# Side-chain replacements in an antibody Fv modelled against an Imm33 domain protein

The site on this Imm33 domain-containing protein from Pseudomonadota posed a mixed chemical problem. A binder had to meet the polar backbone of a loop, cover aromatic side chains on nearby strands, and accommodate the acidic and basic groups scattered among them. All structures and effects described here were computed, and none was confirmed by experiment.

Target sequence: MPEKHYRIAAEDMVTLVSGWGAATATDRVTVEGRMIGYAYRERPMNGADSGWRFFAGDEDDAYMADASRHDFYAVNTIANYDPAILSILDSAIGSAFERDQTGPWREVSEPQN

Starting Fv: VH: QVQLKQSGPGLVAPSQSLSITCTVSGFSRRHYYVSWVRQPPGKGLEWLGVIGRMPLAGYNSALKSRLTISKDNSKSQVFLKMNSLQSEDTARYYCASGSHFSYSMLYWGQGTSVTVSA VL: DVLMTQSPLSLPVSLGDQASISCRSSQSLVDEDGEEFLEWYLQKPGQSPKLLIYKASERDSGVPNRFSGSGSGTDFTLKISRVEAEDLGVYYCFQMFSTDQTFGGGTKLEIK

Predicted structure:
């Protein structure tokens, strides 16, 4: 497996939020450095999982199905990549959001599949 | 009626790979978690891993280097692959899923008996 | 890794007895919202396991009220108020708090 070249080094992370555990993000966010344009919160996989899933928003079905394009991160790590998530983190399980890169979050329906 | 049906080989040579398919039916295209559990003869249950909506699975850390859990949502199938089997991998292998909580194992497959023999 | 220790390993009973099974975890299974990531399963002879209790104390649909789960944090108990023949088998506790989810070693409920 080729090693991912993450945009932010671990030693450059700052604490923006604590107590949230882990979430997933795609490489569009953590490797390509794109802003998060789509997010949803589903029931957690375990007690360490926040249930949050973060995306740039343009990931097509083939990209989404490729496990190598996803990873688990501390929620704080993802907040360092895009602090806009801080305003939605406390949303209920079942919540989903979209935004344009310059606009506010808009609540949308959670994914059906 | 949710059903999990398992298919795969029952007899495996040492050092070979195991592949089991879990086919899920009865859910109305809803997303659900599928867990894998094994049970050696006369012994207890051992959790192997879990996969949900995202293709990224969680794994039993002791077995992670030999395990792959994957899925094909278009066929409602979840796959377990384990490499480098040895005699201690002889067990009944189960898939299980839940609809109340994403991690509860409410519905269980019938199990796949796997024997690793020289 | 979270270690799950069940006791006793074998619990011989007469029908109608009360039974009590203990499960202890090496670390707390409660999250910041107070949710307990502990479940109980029964495996009857020749069958797949079956969920009995989730969230430490909630009975799954169809589970008789003679089954009750209690405890919090690291110490959990499953009680059966009056054992029936259909209750015989092996009981497992299971934690799903950590990324490396684990079963207890099992408690075999059997007739004396």
């Amino acid at each position: 497996m080729p090693e991912k070249h993450y945009r932010i080094a671990a030693e450059d992370m700052v604490t923006l939020v604590s107590g949230w555990g882990a979430a997933t993000a795609t490489d569009r966010v953590t490797v390509e450095g794109r802003m998060i344009g789509y997010a949803y919160r589903e029931r957690p996989m375990n007690g360490a999982d926040s249930g949050w899933r973060f995306f740039a928003g343009d990931e097509d079905d083939a990209y989404m199905a490729d496990a190598s394009r996803h990873d688990f991160y501390a929620v704080n790590t993802i907040a360092n990549y895009d602090p806009a998530i801080l305003s939605i983190l406390d949303s209920a399980i079942g919540s989903a959001f979209e935004r344009d890169q310059t606009g506010p979050w808009r609540e949308v329906s959670e994914p059906q599949n | 009626q949710v059903q999990l049906k398992q298919s795969g080989p029952g007899l495996v040579a040492p050092s070979q790979s195991l592949s089991i398919t879990c086919t899920v039916s009865g859910f109305s295209r809803r997303h659900y978690y599928v867990s894998w559990v094994r049970q050696p003869p006369g012994k207890g249950l051992e959790w192997l891993g879990v996969i949900g909506r995202m293709p990224l699975a969680g794994y039993n850390s002791a077995l992670k280097s030999r395990l792959t859990i994957s899925k094909d949502n278009s066929k409602s199938q979840v796959f377990l692959k384990m490499n480098s089997l040895q005699s201690e991998d002889t067990a009944r292998y189960y898939c299980a899923s839940g609809s109340h909580f994403s991690y509860s194992m409410l519905y269980w497959g019938q199990g796949t008996s796997v024997t690793v023999s020289a | 890794d979270v270690l799950m220790t069940q006791s006793p390993l074998s619990l011989p009973v007469s029908l109608g007895d009360q039974a009590s099974i203990s499960c202890r975890s090496s670390q707390s299974l409660v999250d910041e919202d107070g949710e307990e990531f502990l479940e109980w399963y029964l495996q009857k002879p020749g069958q797949s396991p079956k969920l009995l209790i989730y969230k430490a104390s909630e009975r799954d649909s169809g589970v008789p009220n003679r089954f009750s789960g209690s405890g919090s944090g690291t110490d959990f108990t499953l009680k059966i108020s009056r054992v029936e023949a259909e209750d015989l088998g092996v009981y497992y506790c299971f934690q799903m708090f950590s990324t490396d989810q684990t079963f207890g070693g099992g408690t075999k409920l059997e007739i004396k």

Numbering is sequential along each chain and follows no antibody scheme. Binder residues are marked VH or VL, and unmarked residues belong to the target. Each variant was made from, and compared with, the working design, meaning the best design up to that point.

## 1. VL F97E

VL F97, in CDR-L3, lay against target G47 and formed backbone-to-backbone hydrogen bonds with G47 and A48. The predicted effect of the glutamate replacement on binding was negligible. The backbone bonds survived, while the packing on G47 disappeared, as did the contact of VL F37 with N46. The position probably contributed mainly through its backbone.

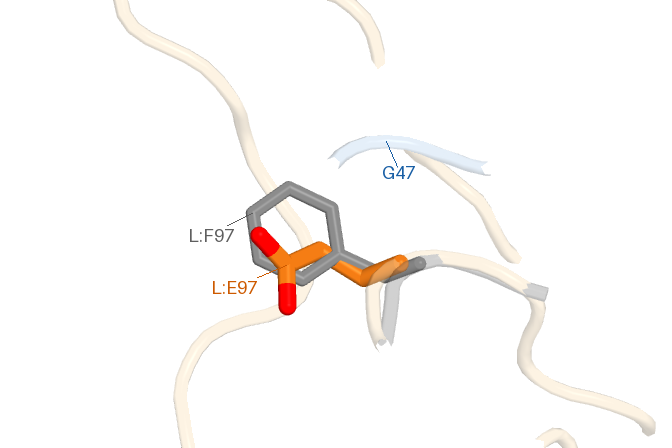
VL F97E is shown beside target G47, with the old side chain in gray, the new one in orange and the target in blue. Dashes in these pictures mark polar contacts in a single prediction; the discussion ignores those that don't recur across predictions.

## 2. VH S102V

VH S102, in CDR-H3, only grazed target R43. Relative to the working design, valine made the modelled interaction neither stronger nor weaker. The new residue hydrogen-bonded to R43 through its own backbone, which required no particular side chain and brought no evident gain.

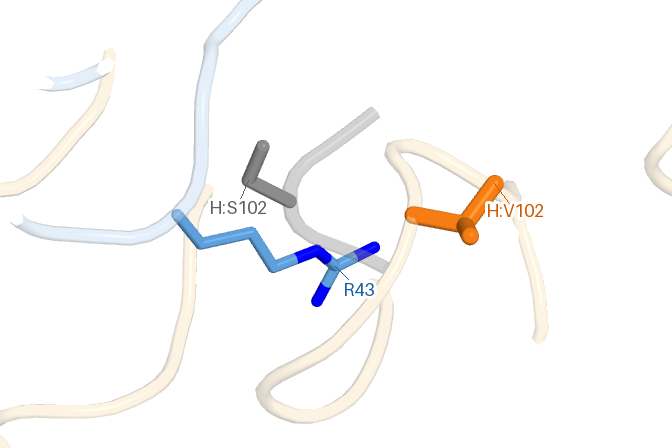
VH S102V is shown near target R43, with the earlier binder superposed on the new pose.

## 3. VH L56D

VH L56, in CDR-H2, rested on the target strand formed by H70, D71 and F72. Aspartate was expected to weaken the complex severely, and the variant was dropped. No reliable pose emerged, so new contacts could not be assigned. Plausibly, the replacement removed a well-fitting nonpolar surface and brought a carboxylate, costly to strip of water, near the acidic D71.

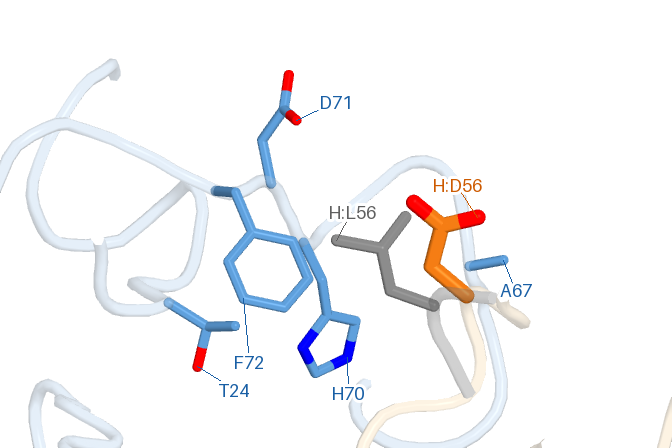
VH L56D is shown with target T24, A67, H70, D71 and F72.

## 4. VH M105T

VH M105, in CDR-H3, had no persistent contact with the target. Threonine was predicted to enhance affinity, and this variant became the working design.

The new residue also stayed clear of the target, but contacts shifted elsewhere. VH H100 gained a hydrogen bond to E42, VH M54 reached M64, and the packing of VH Y33 moved from M45 to R43. VH R53 ceased to pack on Y40 and P111. The smaller, β-branched side chain may have acted indirectly, by changing how CDR-H3 sat among the other loops.

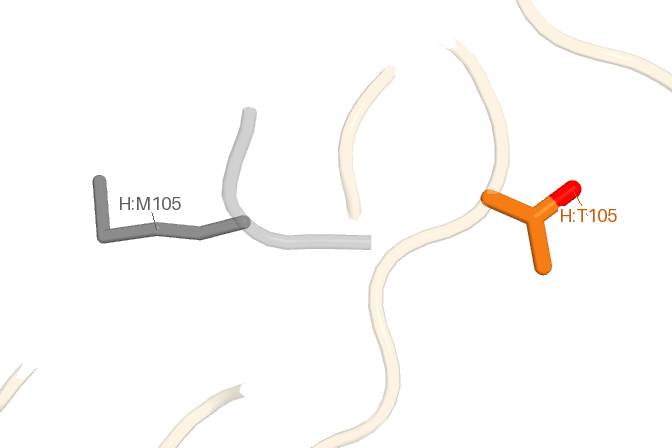
VH M105T is shown with the earlier binder superposed on the new pose and no target residue near enough to draw.

## 5. VL E32T

VL E32, in CDR-L1, lay against G19 in a target loop. With threonine, computed target engagement was comparable to that of the working design. A hydrogen bond to the G19 backbone took the place of the packing, apparently an even exchange.

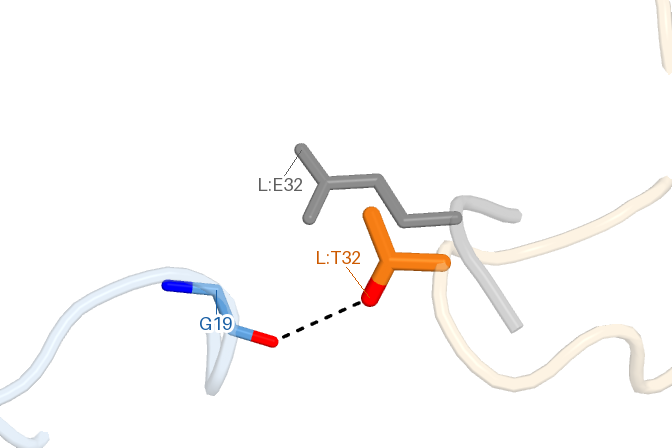
VL E32T is shown beside target G19.

## 6. VL E39N

VL E39, in CDR-L1, formed a salt bridge with target R43. Asparagine had essentially no effect on predicted binding. It made no lasting target contact, and VL M96 also stopped packing on R43. The ion pair may have been worth little overall, since charged groups give up favorable hydration when they pair.

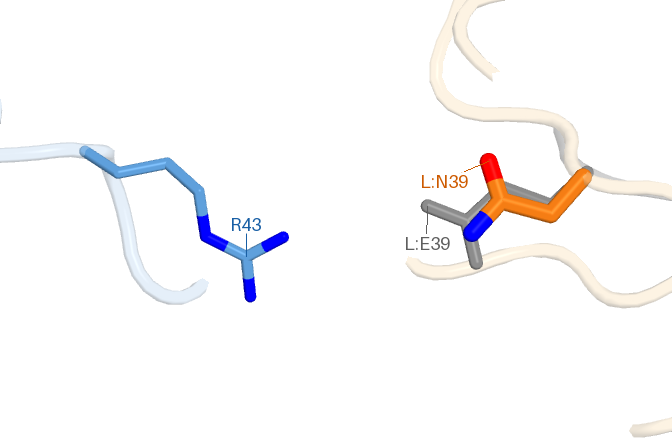
VL E39N is shown with target R43.

## 7. VH Y103H

In the working design, VH Y103 of CDR-H3 packed against target R43 and I93. Histidine made the modelled interaction weaker and was not kept. It held no stable contact with the target. The smaller, more polar ring probably could not reproduce the broad face that tyrosine offered to the arginine and isoleucine side chains.

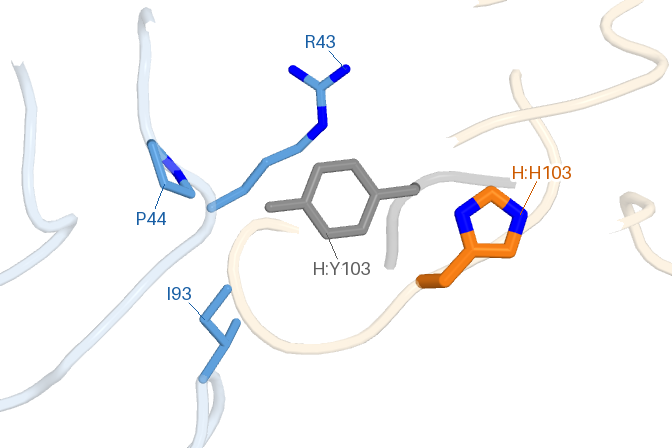
VH Y103H is shown with target R43, P44 and I93.

## 8. VH H100P

VH H100, in CDR-H3, packed on and hydrogen-bonded to target E42, while its backbone paired with that of R43. Proline was expected to leave the strength of the complex about unchanged.

The hydrogen bond to E42 was lost, but the packing and backbone pairing remained. Proline has no amide hydrogen, so that pairing presumably used its carbonyl. Elsewhere, VH R53 regained Y40, VH M54 met target R53, and VL M96 left R43. The gains may have offset the losses.

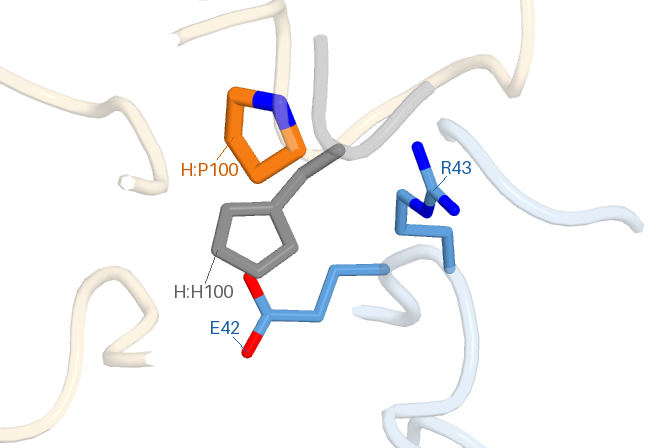
VH H100P is shown with target E42 and R43.

## 9. VH H100T

The same histidine, with its contacts to target E42 and the R43 backbone, was next replaced by threonine. The replacement was predicted to enhance affinity and joined VH M105T in the working design.

Threonine kept all the interactions of histidine, while packing was lost between VH R30 and N113 and between VL M96 and R43. These contacts did not explain the gain. A compact hydroxyl donor may have suited the E42 carboxylate better than imidazole did, while supplying the bond that proline lacked.

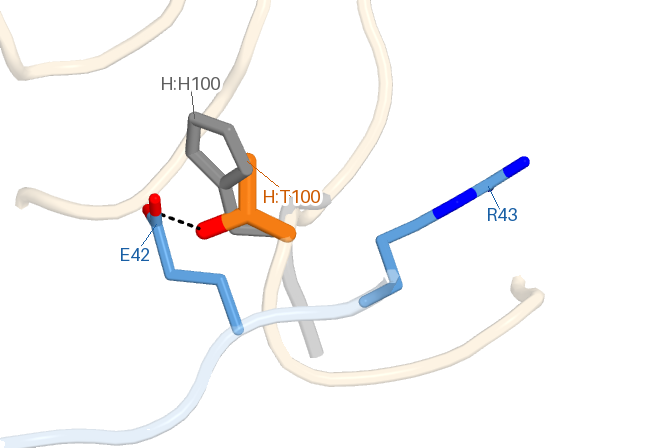
VH H100T is shown with target E42 and R43.

## 10. VH G98R

VH G98, at the base of CDR-H3, made no sustained target contact. Arginine improved computed target engagement and was carried forward with the threonines at VH 100 and 105.

The new side chain lay near target R43, a like-charge approach that would ordinarily be unfavorable. However, contacts with the target's C-terminal tail were reorganized. VH R29 gained a salt bridge with E110 and hydrogen bonds to the backbone of P111 and Q112. Hydrogen bonds from VH F27 and VH S28 to N113, and from VH H31 to E110, were lost. The benefit may have been indirect, perhaps through stiffening of the loop once glycine was gone.

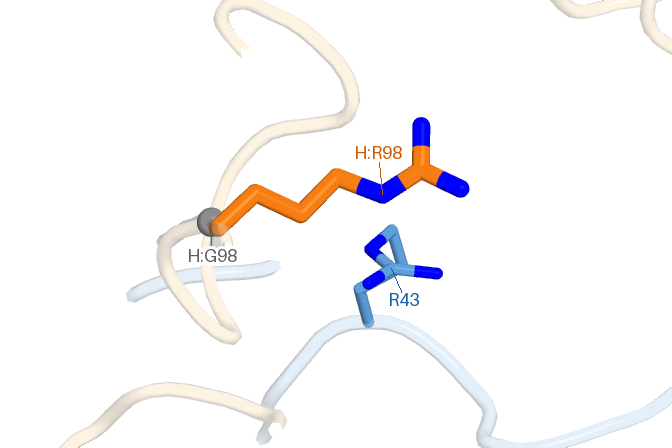
VH G98R is shown with target R43.

## 11. VL F97I

VL F97 still packed on target G47 and paired with its backbone. The predicted effect of isoleucine on binding was again close to nil. The backbone bond persisted without the packing. VL M96 gained a backbone bond to G47 and VH Y33 reached P44, whereas VH Y103 lost R43. As with glutamate, the result suggested that side-chain identity mattered little here.

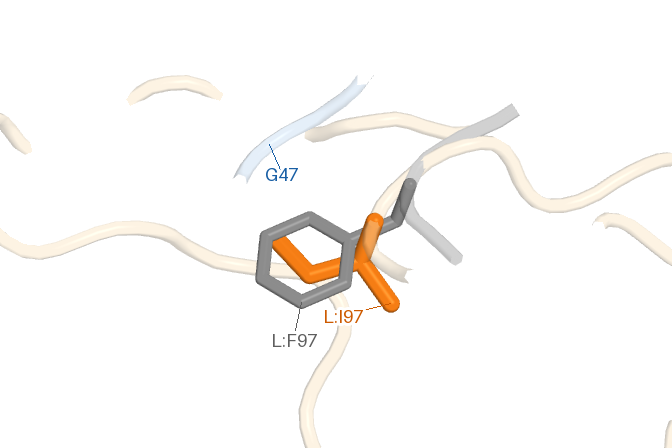
VL F97I is shown beside target G47.

## 12. VH L56W

VH L56, still seated on target H70, D71 and F72, was replaced by tryptophan. Relative to the working design, the modelled interaction became weaker, and leucine was retained.

The indole kept those partners and added T24. VH P55 gained A65, and VH H31 and VH R53 engaged E110, but VH R29 lost its polar contacts with E110, P111 and Q112. The bulky ring may have displaced the Fv from its best fit. Together with the aspartate variant, this pointed to a preference for a medium-sized nonpolar side chain.

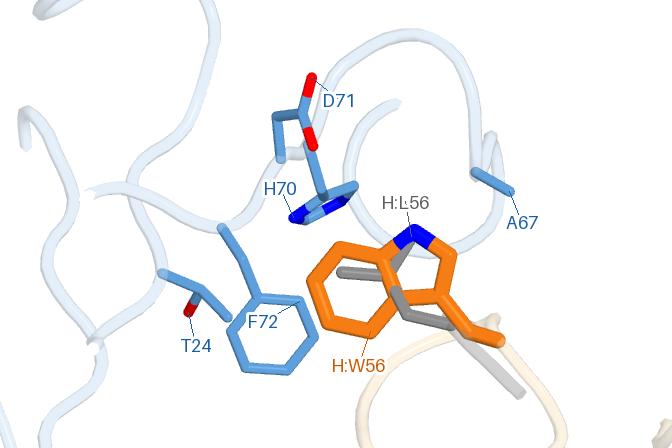
VH L56W is shown with target T24, A67, H70, D71 and F72.

## 13. VH R53L

By this stage VH R53, in CDR-H2, hydrogen-bonded to the backbone of target N113. Leucine was expected to leave the complex about as strong as before.

It merely brushed Y40. VH F27 and VH S28 recovered their backbone bonds to N113, and VH R29 traded its polar contacts with the tail for packing on Q112. The tail thus seemed able to bind in alternative ways, so losing the VH R29 bonds probably did not alone explain the tryptophan result.

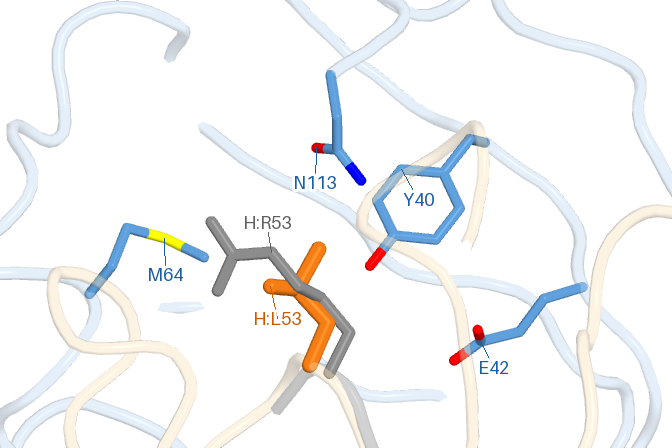
VH R53L is shown with target Y40, E42, M64 and N113.

## 14. VH M54F

VH M54, in CDR-H2, nestled against target F55 and M64. Phenylalanine was predicted to reduce affinity sharply and was discarded.

The ring kept those contacts and added Y40 and H70, and VH F101 reached E110. However, VH R30 lost its salt bridge with D61, and VH R29 lost its contacts with Q112 and N113. Flexible methionine could probably adapt to a space that a rigid ring filled only by disturbing its neighbors. Touching more of the target did not imply a better fit.

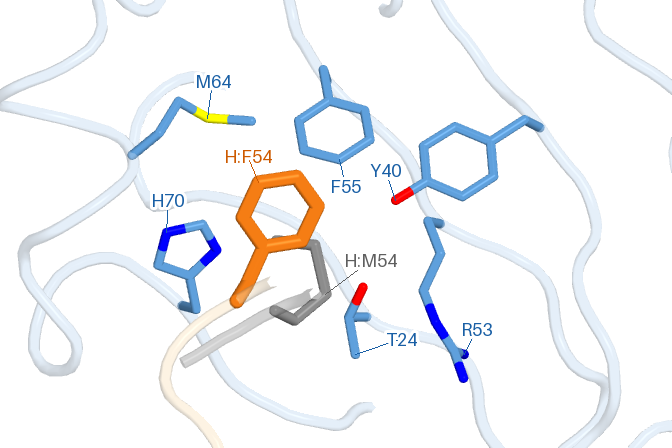
VH M54F is shown with target T24, Y40, R53, F55, M64 and H70.

## 15. VH Y33D

VH Y33, in CDR-H1, packed on target R43 and M45 and hydrogen-bonded to their backbone. With aspartate, computed target engagement was comparable to that of the working design, which stayed as it was. A salt bridge with R43 replaced the tyrosine contacts and may have compensated for them.

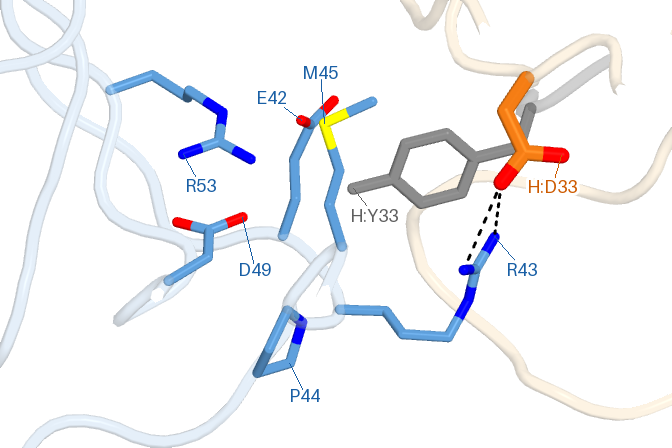
VH Y33D is shown with target E42, R43, P44, M45, D49 and R53.

## The best design and what the target favored

The best design carried VH G98R, H100T and M105T. Its interface was modelled with confidence, and its predicted binding was far better than that of the starting Fv.

Final Fv: VH: QVQLKQSGPGLVAPSQSLSITCTVSGFSRRHYYVSWVRQPPGKGLEWLGVIGRMPLAGYNSALKSRLTISKDNSKSQVFLKMNSLQSEDTARYYCASRSTFSYSTLYWGQGTSVTVSA VL: DVLMTQSPLSLPVSLGDQASISCRSSQSLVDEDGEEFLEWYLQKPGQSPKLLIYKASERDSGVPNRFSGSGSGTDFTLKISRVEAEDLGVYYCFQMFSTDQTFGGGTKLEIK

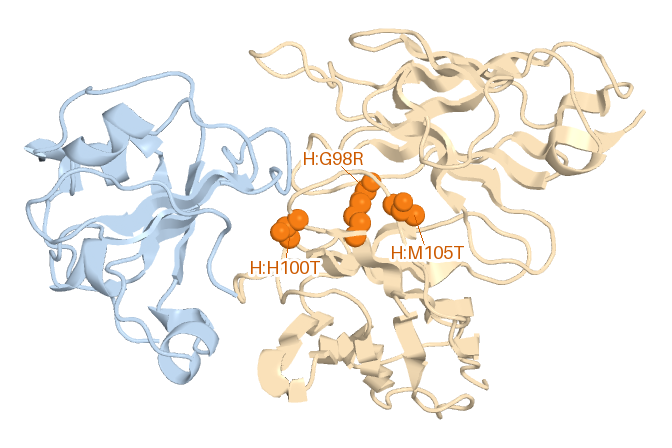
The final complex is shown with the target in pale blue, the binder in pale orange and the side chains that differ from the start as orange spheres.

The predictions favored close-fitting nonpolar side chains in CDR-H2: flexible methionine at VH 54 against target F55 and M64, and leucine at VH 56 against H70, D71 and F72. In CDR-H3, they favored tyrosine at VH 103 over R43, and a small hydrogen-bond donor at VH 100 facing E42, with its backbone paired to R43. Threonine at VH 105 and arginine at VH 98 were also preferred, probably for indirect reasons.

VH F101 on Y40, E42, G94 and P111, and the salt bridges from VH R29 to E110 and VH R30 to D61, also supported the modelled interface, although these positions were never varied. VL 32, 39 and 97 and VH 33, 53 and 102 tolerated the replacements tried. The predictions argued against a smaller, more polar ring at VH 103, bulky aromatics at VH 54 or 56, and a negative charge at VH 56.